A lone methionine closes a helical stretch rich in valine, threonine and alanine, with charged residues in the loops nearby. This is the binding site on our target, a bacterial phosphomevalonate dehydratase small subunit-like domain-containing protein, and we approach it with a 64-residue minibinder.

Target: MERTYHCAKIAKGTAEAEALVSKDAVCFYLVVPETGELIERNHDINGKNVAGKILVMPSGKGSSVVQADGLYKLLMKGKHPAGLIVETADTVLVTAAVAMEIPMVHKVEPEFFSEIKDGDFVHMDATNGVITVKS

Starting binder: MSEYSKRLIREGKFLRMAIYALFKYIDDNDDDDDDGEVIELLIQQVIKEAKDYIIAFLFNILFN

Predicted structure:
């Protein structure tokens, strides 16, 4: 079954991968650069891997240095998310996604967040503001 | 904050990244109607990074 949702572009590009859905904001400093594994006690996706996924989350978190430097280290190891879908756009993550050319969107139809399931296959077209979910 | 992270602020790494992101976004979206909200977020981040850089630079001069 395919479902389509509209959204707004932050960082252009397309990506397609399995969704990794987090109820908690992600701090990329707490993701192991060599593996892509998030290690944060009591985090919704603790122990899961962000590398190559479409990461769905409320927002990024952490200081500009912590969040952006963390994501950059992941990028250099090829362990960064393939795309970012957020409920709220914070300035640090927006800046990092644009600079590092990681597709990113916000202002997604609210139904997306209630319907998306961890592991669903997502085609994300940030350039045109369209998300397609195949479940 | 680690000493590594403090050094990166003093060296202007994140200020340069924020400036790069802003101009890249403007260049990438030259033919589209802009998303004023994204531009505002990028500008806010440049201002924040510039302030952090200047404070860290001055502190280093005053105490080294």
């Amino acid at each position: 079954m395919e479902r389509t949702y509209h959204c707004a572009k932050i960082a252009k590009g397309t990506a397609e991968a399995e969704a990794l859905v987090s109820k908690d904001a992600v701090c990329f400093y707490l993701v192991v650069p060599e593996t892509g594994e998030l290690i944060e006690r009591n985090h919704d996706i603790n122990g899961k891997n962000v590398a190559g996924k479409i990461l769905v989350m409320p927002s990024g978190k952490g200081s500009s240095v912590v969040q952006a430097d963390g994501l950059y280290k992941l990028l250099m190891k090829g362990k960064h998310p393939a795309g970012l879908i957020v409920e709220t756009a914070d300035t640090v993550l927006v800046t990092a996604a644009v600079a590092m050319e990681i597709p990113m969107v916000h202002k997604v139809e609210p139904e997306f967040f209630s319907e998306i399931k961890d592991g669903d296959f997502v085609h994300m077209d940030a350039t045109n503001g369209v998300i397609t979910v195949k479940s | 904050m680690s000493e590594y992270s403090k050094r990166l602020i003093r060296e202007g790494k994140f200020l340069r990244m924020a400036i790069y992101a802003l101009f890249k976004y403007i260049d990438d979206n030259d033919d589209d109607d802009d998303d004023g909200e994204v531009i505002e977020l990028l500008i806010q981040q440049v201002i924040k990074e510039a302030k952090d850089y200047i404070i860290a630079f001055l502190f280093n001069i005053l105490f080294n």

Every complex here is a computer model, and every binding outcome is a prediction rather than a measurement. Each candidate mutates the current lead, initially the starting binder, and is compared with it. Mutations are always in the binder.

## Candidate 1

Problem: Ser5Phe, Lys13Leu, Tyr20Arg and Ala21Glu all fall in the first helix. Ser5 touches target Val65, Lys13 grazes target Asp69 and Tyr72, Tyr20 rests on target Ala99, and Ala21 nestles against target Thr95, Val98 and Ala99. Does this candidate bind more tightly or more loosely?

Solution: Far more loosely, by prediction, with no reliable docking. Glu21 plausibly forces a charge into a snug, largely nonpolar spot, though any of the four could contribute.

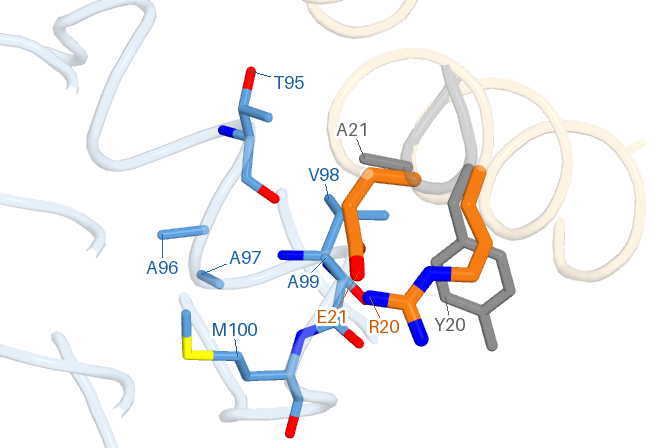
Ala21Glu and Tyr20Arg near target Thr95, Val98 and Ala99, overlaid on the earlier pose, with old side chains gray, new ones orange and target residues blue. Each close-up shows one of several predicted models, with close polar atoms joined by dashes; a bond that most other predictions lack is treated as absent in the text.

## Candidate 2

Problem: Ser5Asn and Ala21Arg revisit two of those positions. They come with Asn29Arg, which replaces a hydrogen-bond partner of target Lys9, and Val38Ala, which trims a contact with target Ile10. Is binding weaker or stronger?

Solution: Much weaker, most likely, as the model finds no convincing complex. Arginine may be too big for position 21, and another beside target Lys9 could be repelled.

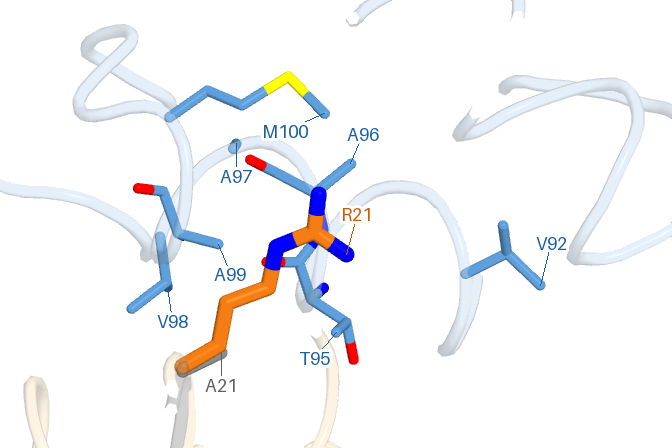
Ala21Arg near target Thr95, Val98 and Ala99, overlaid on the earlier pose.

## Candidate 3

Problem: Met17 lies against target Ala68 and Ala99. In the second helix, Leu41 meets target Thr91, Leu42 covers target Val94 and Thr95, and Glu49 hydrogen-bonds to target Ser64. Would ordering Met17Lys, Leu41Asn, Leu42Val and Glu49Phe give us a better binder?

Solution: No, a far worse one is predicted, and its placement is uncertain. Three nonpolar side chains become polar or smaller, which probably undermines the packing.

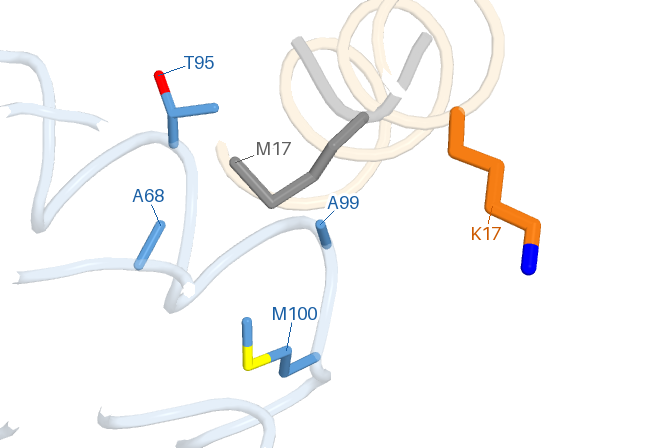
Met17Lys near target Ala68, Thr95, Ala99 and Met100, overlaid on the earlier pose.

## Candidate 4

Problem: Phe14Tyr adds a hydroxyl to a ring that leans on target Val65 and Asp69. Asn29Gln, Leu41Ile and Leu42Asp alter the partners of target Lys9, Thr91, Val94 and Thr95. Does the grip tighten or loosen?

Solution: It is predicted to loosen greatly, leaving no trustworthy pose. Asp42 is a natural suspect, since burying a carboxylate against valine is costly, but its effect is not isolated.

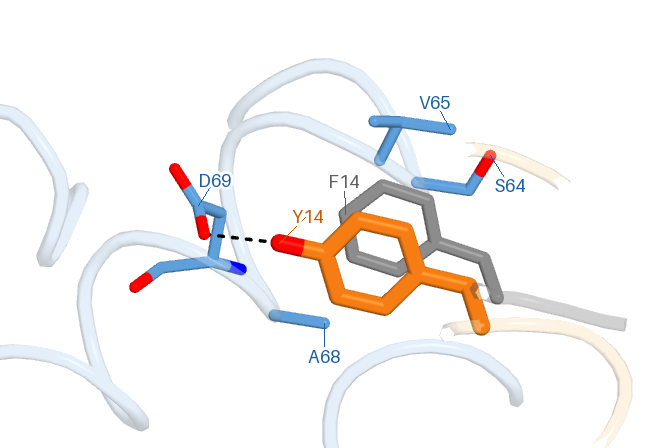
Phe14Tyr beside target Ser64, Val65, Ala68 and Asp69.

## Candidate 5

Problem: Phe14Met, on its own, exchanges the ring against target Val65 and Asp69 for a flexible nonpolar chain. Weaker or stronger?

Solution: Stronger, the prediction says, and this becomes the current lead. Met14 keeps target Val65 and leaves Asp69. Elsewhere, Ser5 loses target Val65, Asp32 its salt bridge to target Lys9, and Gln44 its touch on target Thr91. Methionine may fit more comfortably than a rigid ring, but these contacts alone do not explain the gain.

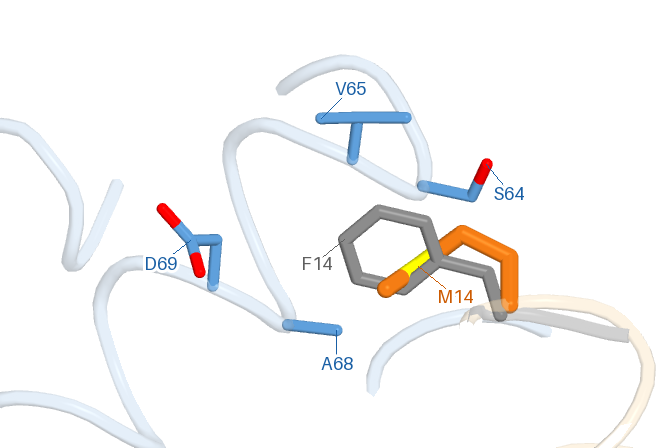
Phe14Met beside target Ser64, Val65, Ala68 and Asp69.

## Candidate 6

Problem: Glu37, in the second helix, forms a salt bridge with target Lys107. Would ordering the shorter Glu37Asp buy us a better binder?

Solution: No, an equivalent one is expected, so the current lead stays. Asp37 keeps the bridge and nudges against the lysine, while Gln44 regains target Thr91. Either acid apparently reaches this flexible partner.

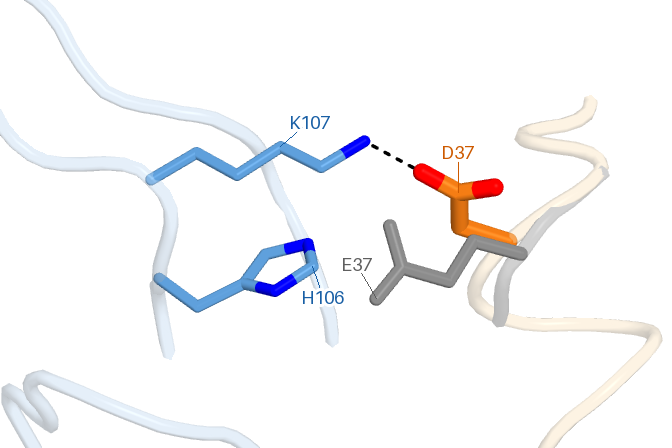
Glu37Asp beside target His106 and Lys107.

## Candidate 7

Problem: Ala18, in the first helix, only brushes target Thr95. Does Ala18Val bind more tightly or more loosely?

Solution: Much more loosely in the model. Val18 does press on target Thr95, and Asp32 recovers its bridge to target Lys9, but Gln45 loses its own contact with Thr95. The branched side chain probably crowds a tight junction, so a new contact need not be a gain.

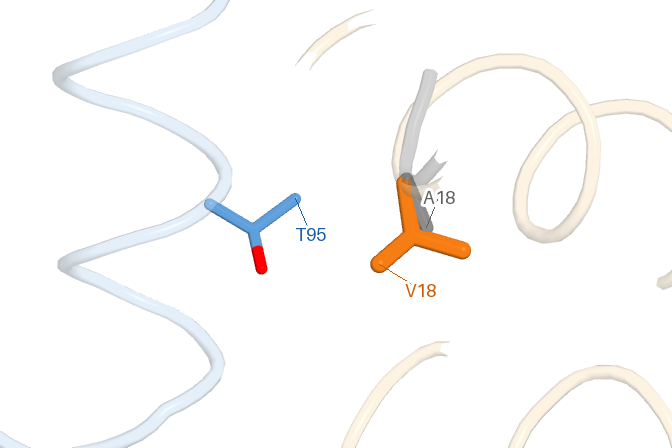
Ala18Val beside target Thr95.

## Candidate 8

Problem: Lys24, in the first helix, lies along target Val98 and Glu101 and forms a salt bridge with the latter. Would Lys24Ile bind weaker or stronger?

Solution: Weaker, according to the prediction. Ile24 touches target Val98 and Ala99 but cannot pair with Glu101. Lysine seems to suit this boundary because it offers both a greasy stem and a charged tip.

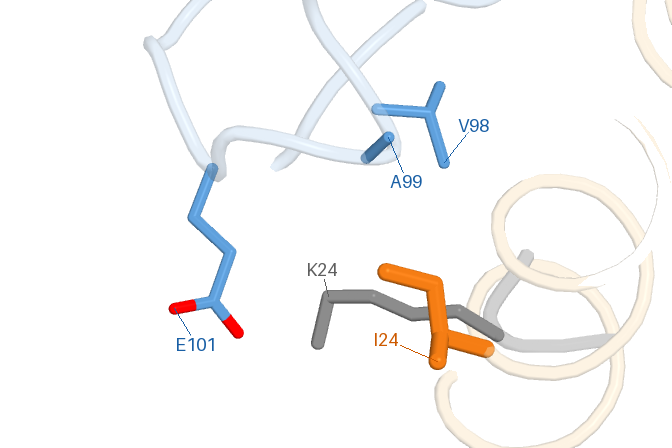
Lys24Ile beside target Val98, Ala99 and Glu101.

## Candidate 9

Problem: Asp35 sits in the loop between the binder's helices, just skimming target His106. Is Asp35Glu worth ordering as a better binder?

Solution: No, it is predicted to be equivalent and is not kept. Glu35 finds no lasting partner, although Asp32 and Gln44 reconnect with target Lys9 and Thr91. This position probably contributes little.

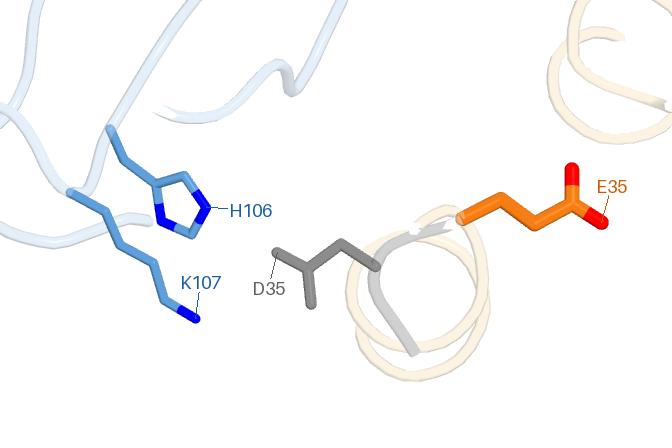
Asp35Glu near target His106 and Lys107.

## Candidate 10

Problem: Met17Leu and Tyr25Met change side chains resting on target Ala68, Ala99 and Val98. Asn29Asp and Val38Phe change those facing target Lys9 and Ile10. Tighter or looser than the current lead?

Solution: Far looser is the prediction, with no dependable binding arrangement. The three packing positions stay hydrophobic, which suggests that shape matters too, though no single culprit can be named.

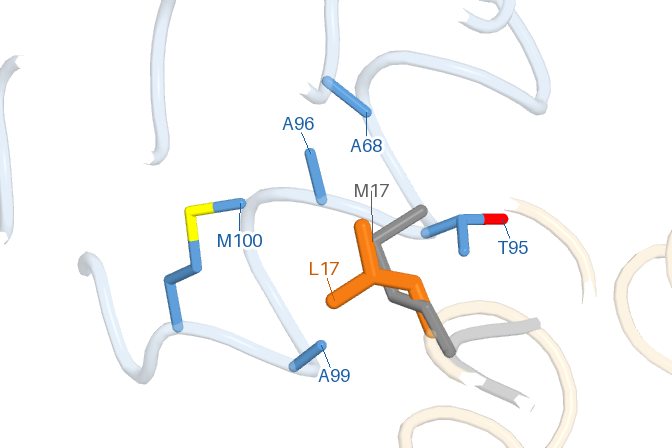
Met17Leu among target Ala68, Thr95, Ala96, Ala99 and Met100.

## Candidate 11

Problem: In the current lead, Arg10 touches target Val65, Lys13 forms a salt bridge with target Asp69, Asp27 has no regular partner, and Glu49 hydrogen-bonds to target Ser64. Do Arg10Gln, Lys13Arg, Asp27Lys and Glu49Asp weaken or strengthen binding?

Solution: They are predicted to strengthen it, and all four enter the current lead. Gln10, Arg13 and Asp49 preserve their predecessors' contacts, and Lys27 stays free. Gln44 regains target Thr91, while Gln45 adds a hydrogen bond to the backbone of target Val92. The second helix may be seating better, but the credit belongs to the group.

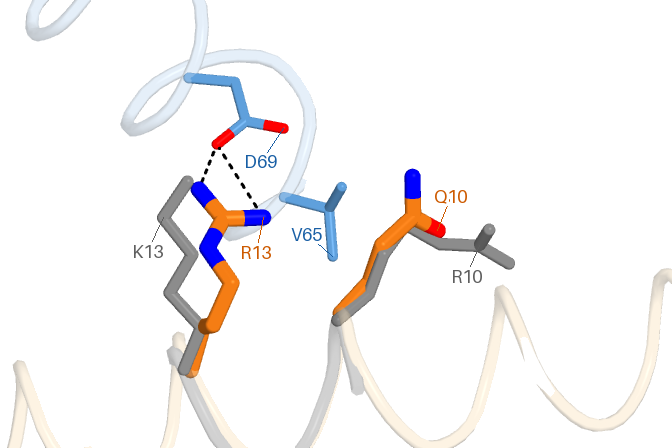
Arg10Gln and Lys13Arg beside target Val65 and Asp69.

## Candidate 12

Problem: Tyr20 rests on target Ala99, Asp28 on target Lys12, and Asn29 bonds to target Lys9. Gln45 lies over target Thr91, Val92 and Thr95, hydrogen-bonding to the first two. Would ordering Tyr20His, Asp28Lys, Asn29Trp and Gln45His improve our binder?

Solution: No, the computed result is far worse. His20 and Trp29 lose steady contact, and Lys28 merely grazes target Lys12 and Glu101. His45 keeps the packing but trades both hydrogen bonds for one to target Ser64. Lys24 gains a bond to the backbone of target Ala99, while Met14 and Gln44 slip off target Ala68 and Thr91. The scattered losses probably add up.

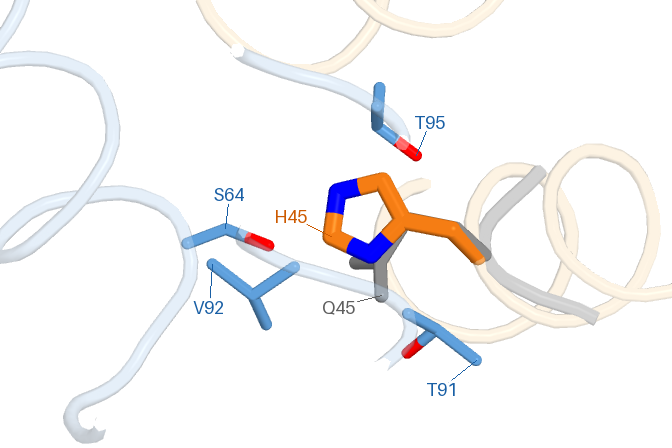
Gln45His beside target Ser64, Thr91, Val92 and Thr95.

## Candidate 13

Problem: Ala18Ser changes the residue brushing target Thr95. Asp28Glu, Asn29His and Gln45Glu revisit the partners of target Lys12, Lys9 and the patch around Thr91. Is binding tighter or looser?

Solution: Neither; it is modelled as about the same, and the current lead stands. Ser18 still only brushes target Thr95, His29 loses the bond to target Lys9, and Glu28 sits near the like-charged target Glu101. Glu45 keeps its packing and bonds to target Ser64 and Thr91. Met17, Lys24 and Lys48 pick up target Met100, Val98 and Ser64, respectively, so gains may offset losses.

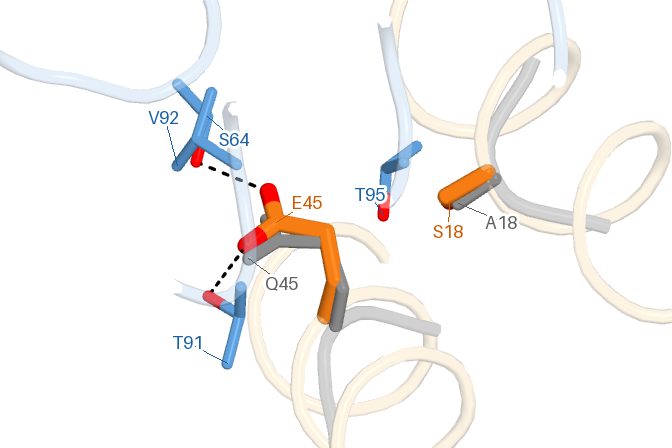
Gln45Glu and Ala18Ser near target Ser64, Thr91, Val92 and Thr95.

## Candidate 14

Problem: Arg13His replaces the first-helix arginine that forms a salt bridge with target Asp69. Weaker or stronger?

Solution: Probably neither, with predicted binding roughly equal, so Arg13 stays. His13 makes no persistent target contact. The bridge seems dispensable, perhaps because water competes for both charges.

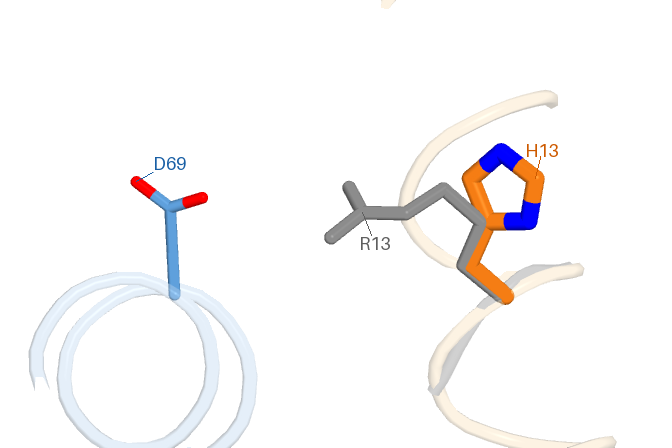
Arg13His near target Asp69.

## Candidate 15

Problem: Glu11 skims target Val65, Glu37 pairs with target Lys107, Leu42 covers target Val94 and Thr95, and Asp49 bonds to target Ser64. Would ordering Glu11Ile, Glu37Asn, Leu42Gly and Asp49Lys get us a better binder?

Solution: No, a much poorer one is expected, without a credible docked position. Glycine removes the leucine's packing and may loosen the helix, while the loss of two interacting acids could add to the damage.

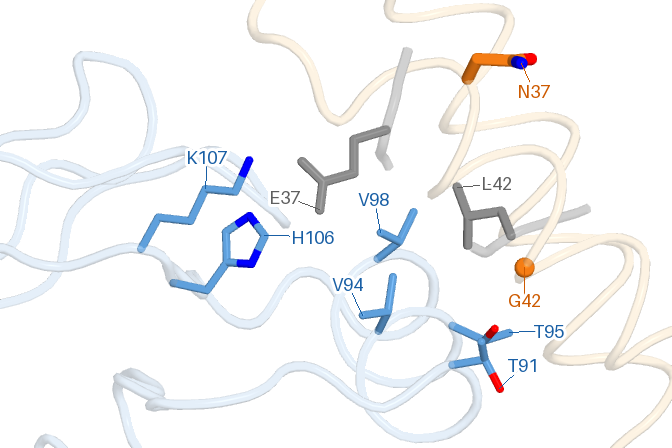
Leu42Gly and Glu37Asn near target Val94, Thr95, His106 and Lys107.

## Candidate 16

Problem: Met14 now touches target Ser64, Val65 and Ala68. Ala21, Tyr25 and Leu42 together cover target Val94, Thr95, Val98 and Ala99. Do Met14Ala, Ala21Lys, Tyr25Asp and Leu42Ile make binding tighter or looser?

Solution: Far looser, by prediction, and the model cannot place the binder with any certainty. Two new charges facing a largely nonpolar surface, plus a shortened side chain at 14, offer a likely explanation.

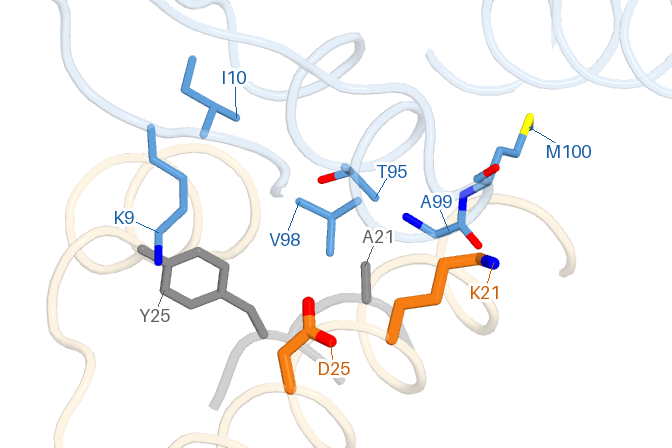
Ala21Lys and Tyr25Asp near target Lys9, Ile10, Thr95, Val98 and Ala99, overlaid on the earlier pose.

## What the target asks for

The best design is candidate 11, carrying Phe14Met along with Arg10Gln, Lys13Arg, Asp27Lys and Glu49Asp. It is predicted to bind far better than the starting binder, with a confidently modelled interface.

Final binder: MSEYSKRLIQEGRMLRMAIYALFKYIKDNDDDDDDGEVIELLIQQVIKDAKDYIIAFLFNILFN

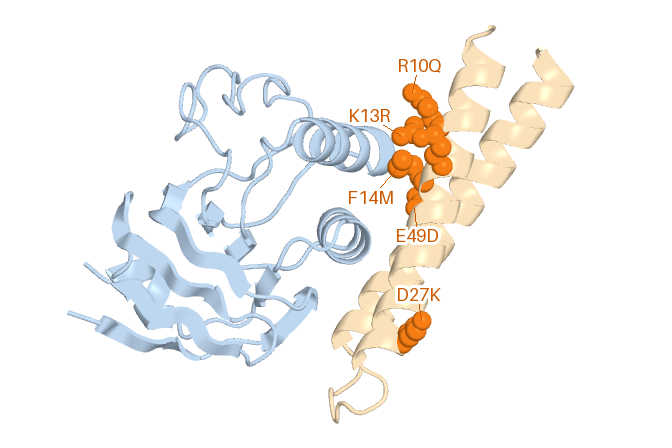
The final complex, with the target pale blue, the binder pale orange and side chains that differ from the start as orange spheres.

The predictions favor close-fitting nonpolar side chains over the target's helices: methionine at binder position 14 against target Val65, and a small residue at 18 beside target Thr95. They also support keeping Met17, Ala21, Tyr25, Val38, Leu41 and Leu42, although these only ever change in groups.

Around that core, they favor Lys24 opposite target Glu101, either acid at binder position 37 for target Lys107, glutamine or glutamate at 45 over target Thr91, and an acid at 49 for target Ser64. Binder positions 13 and 35 look more forgiving.

The changes to avoid, on these predictions, are branching at binder position 18, trading away the charge of Lys24, and probably any large or charged residue at 21 or replacement of Leu42.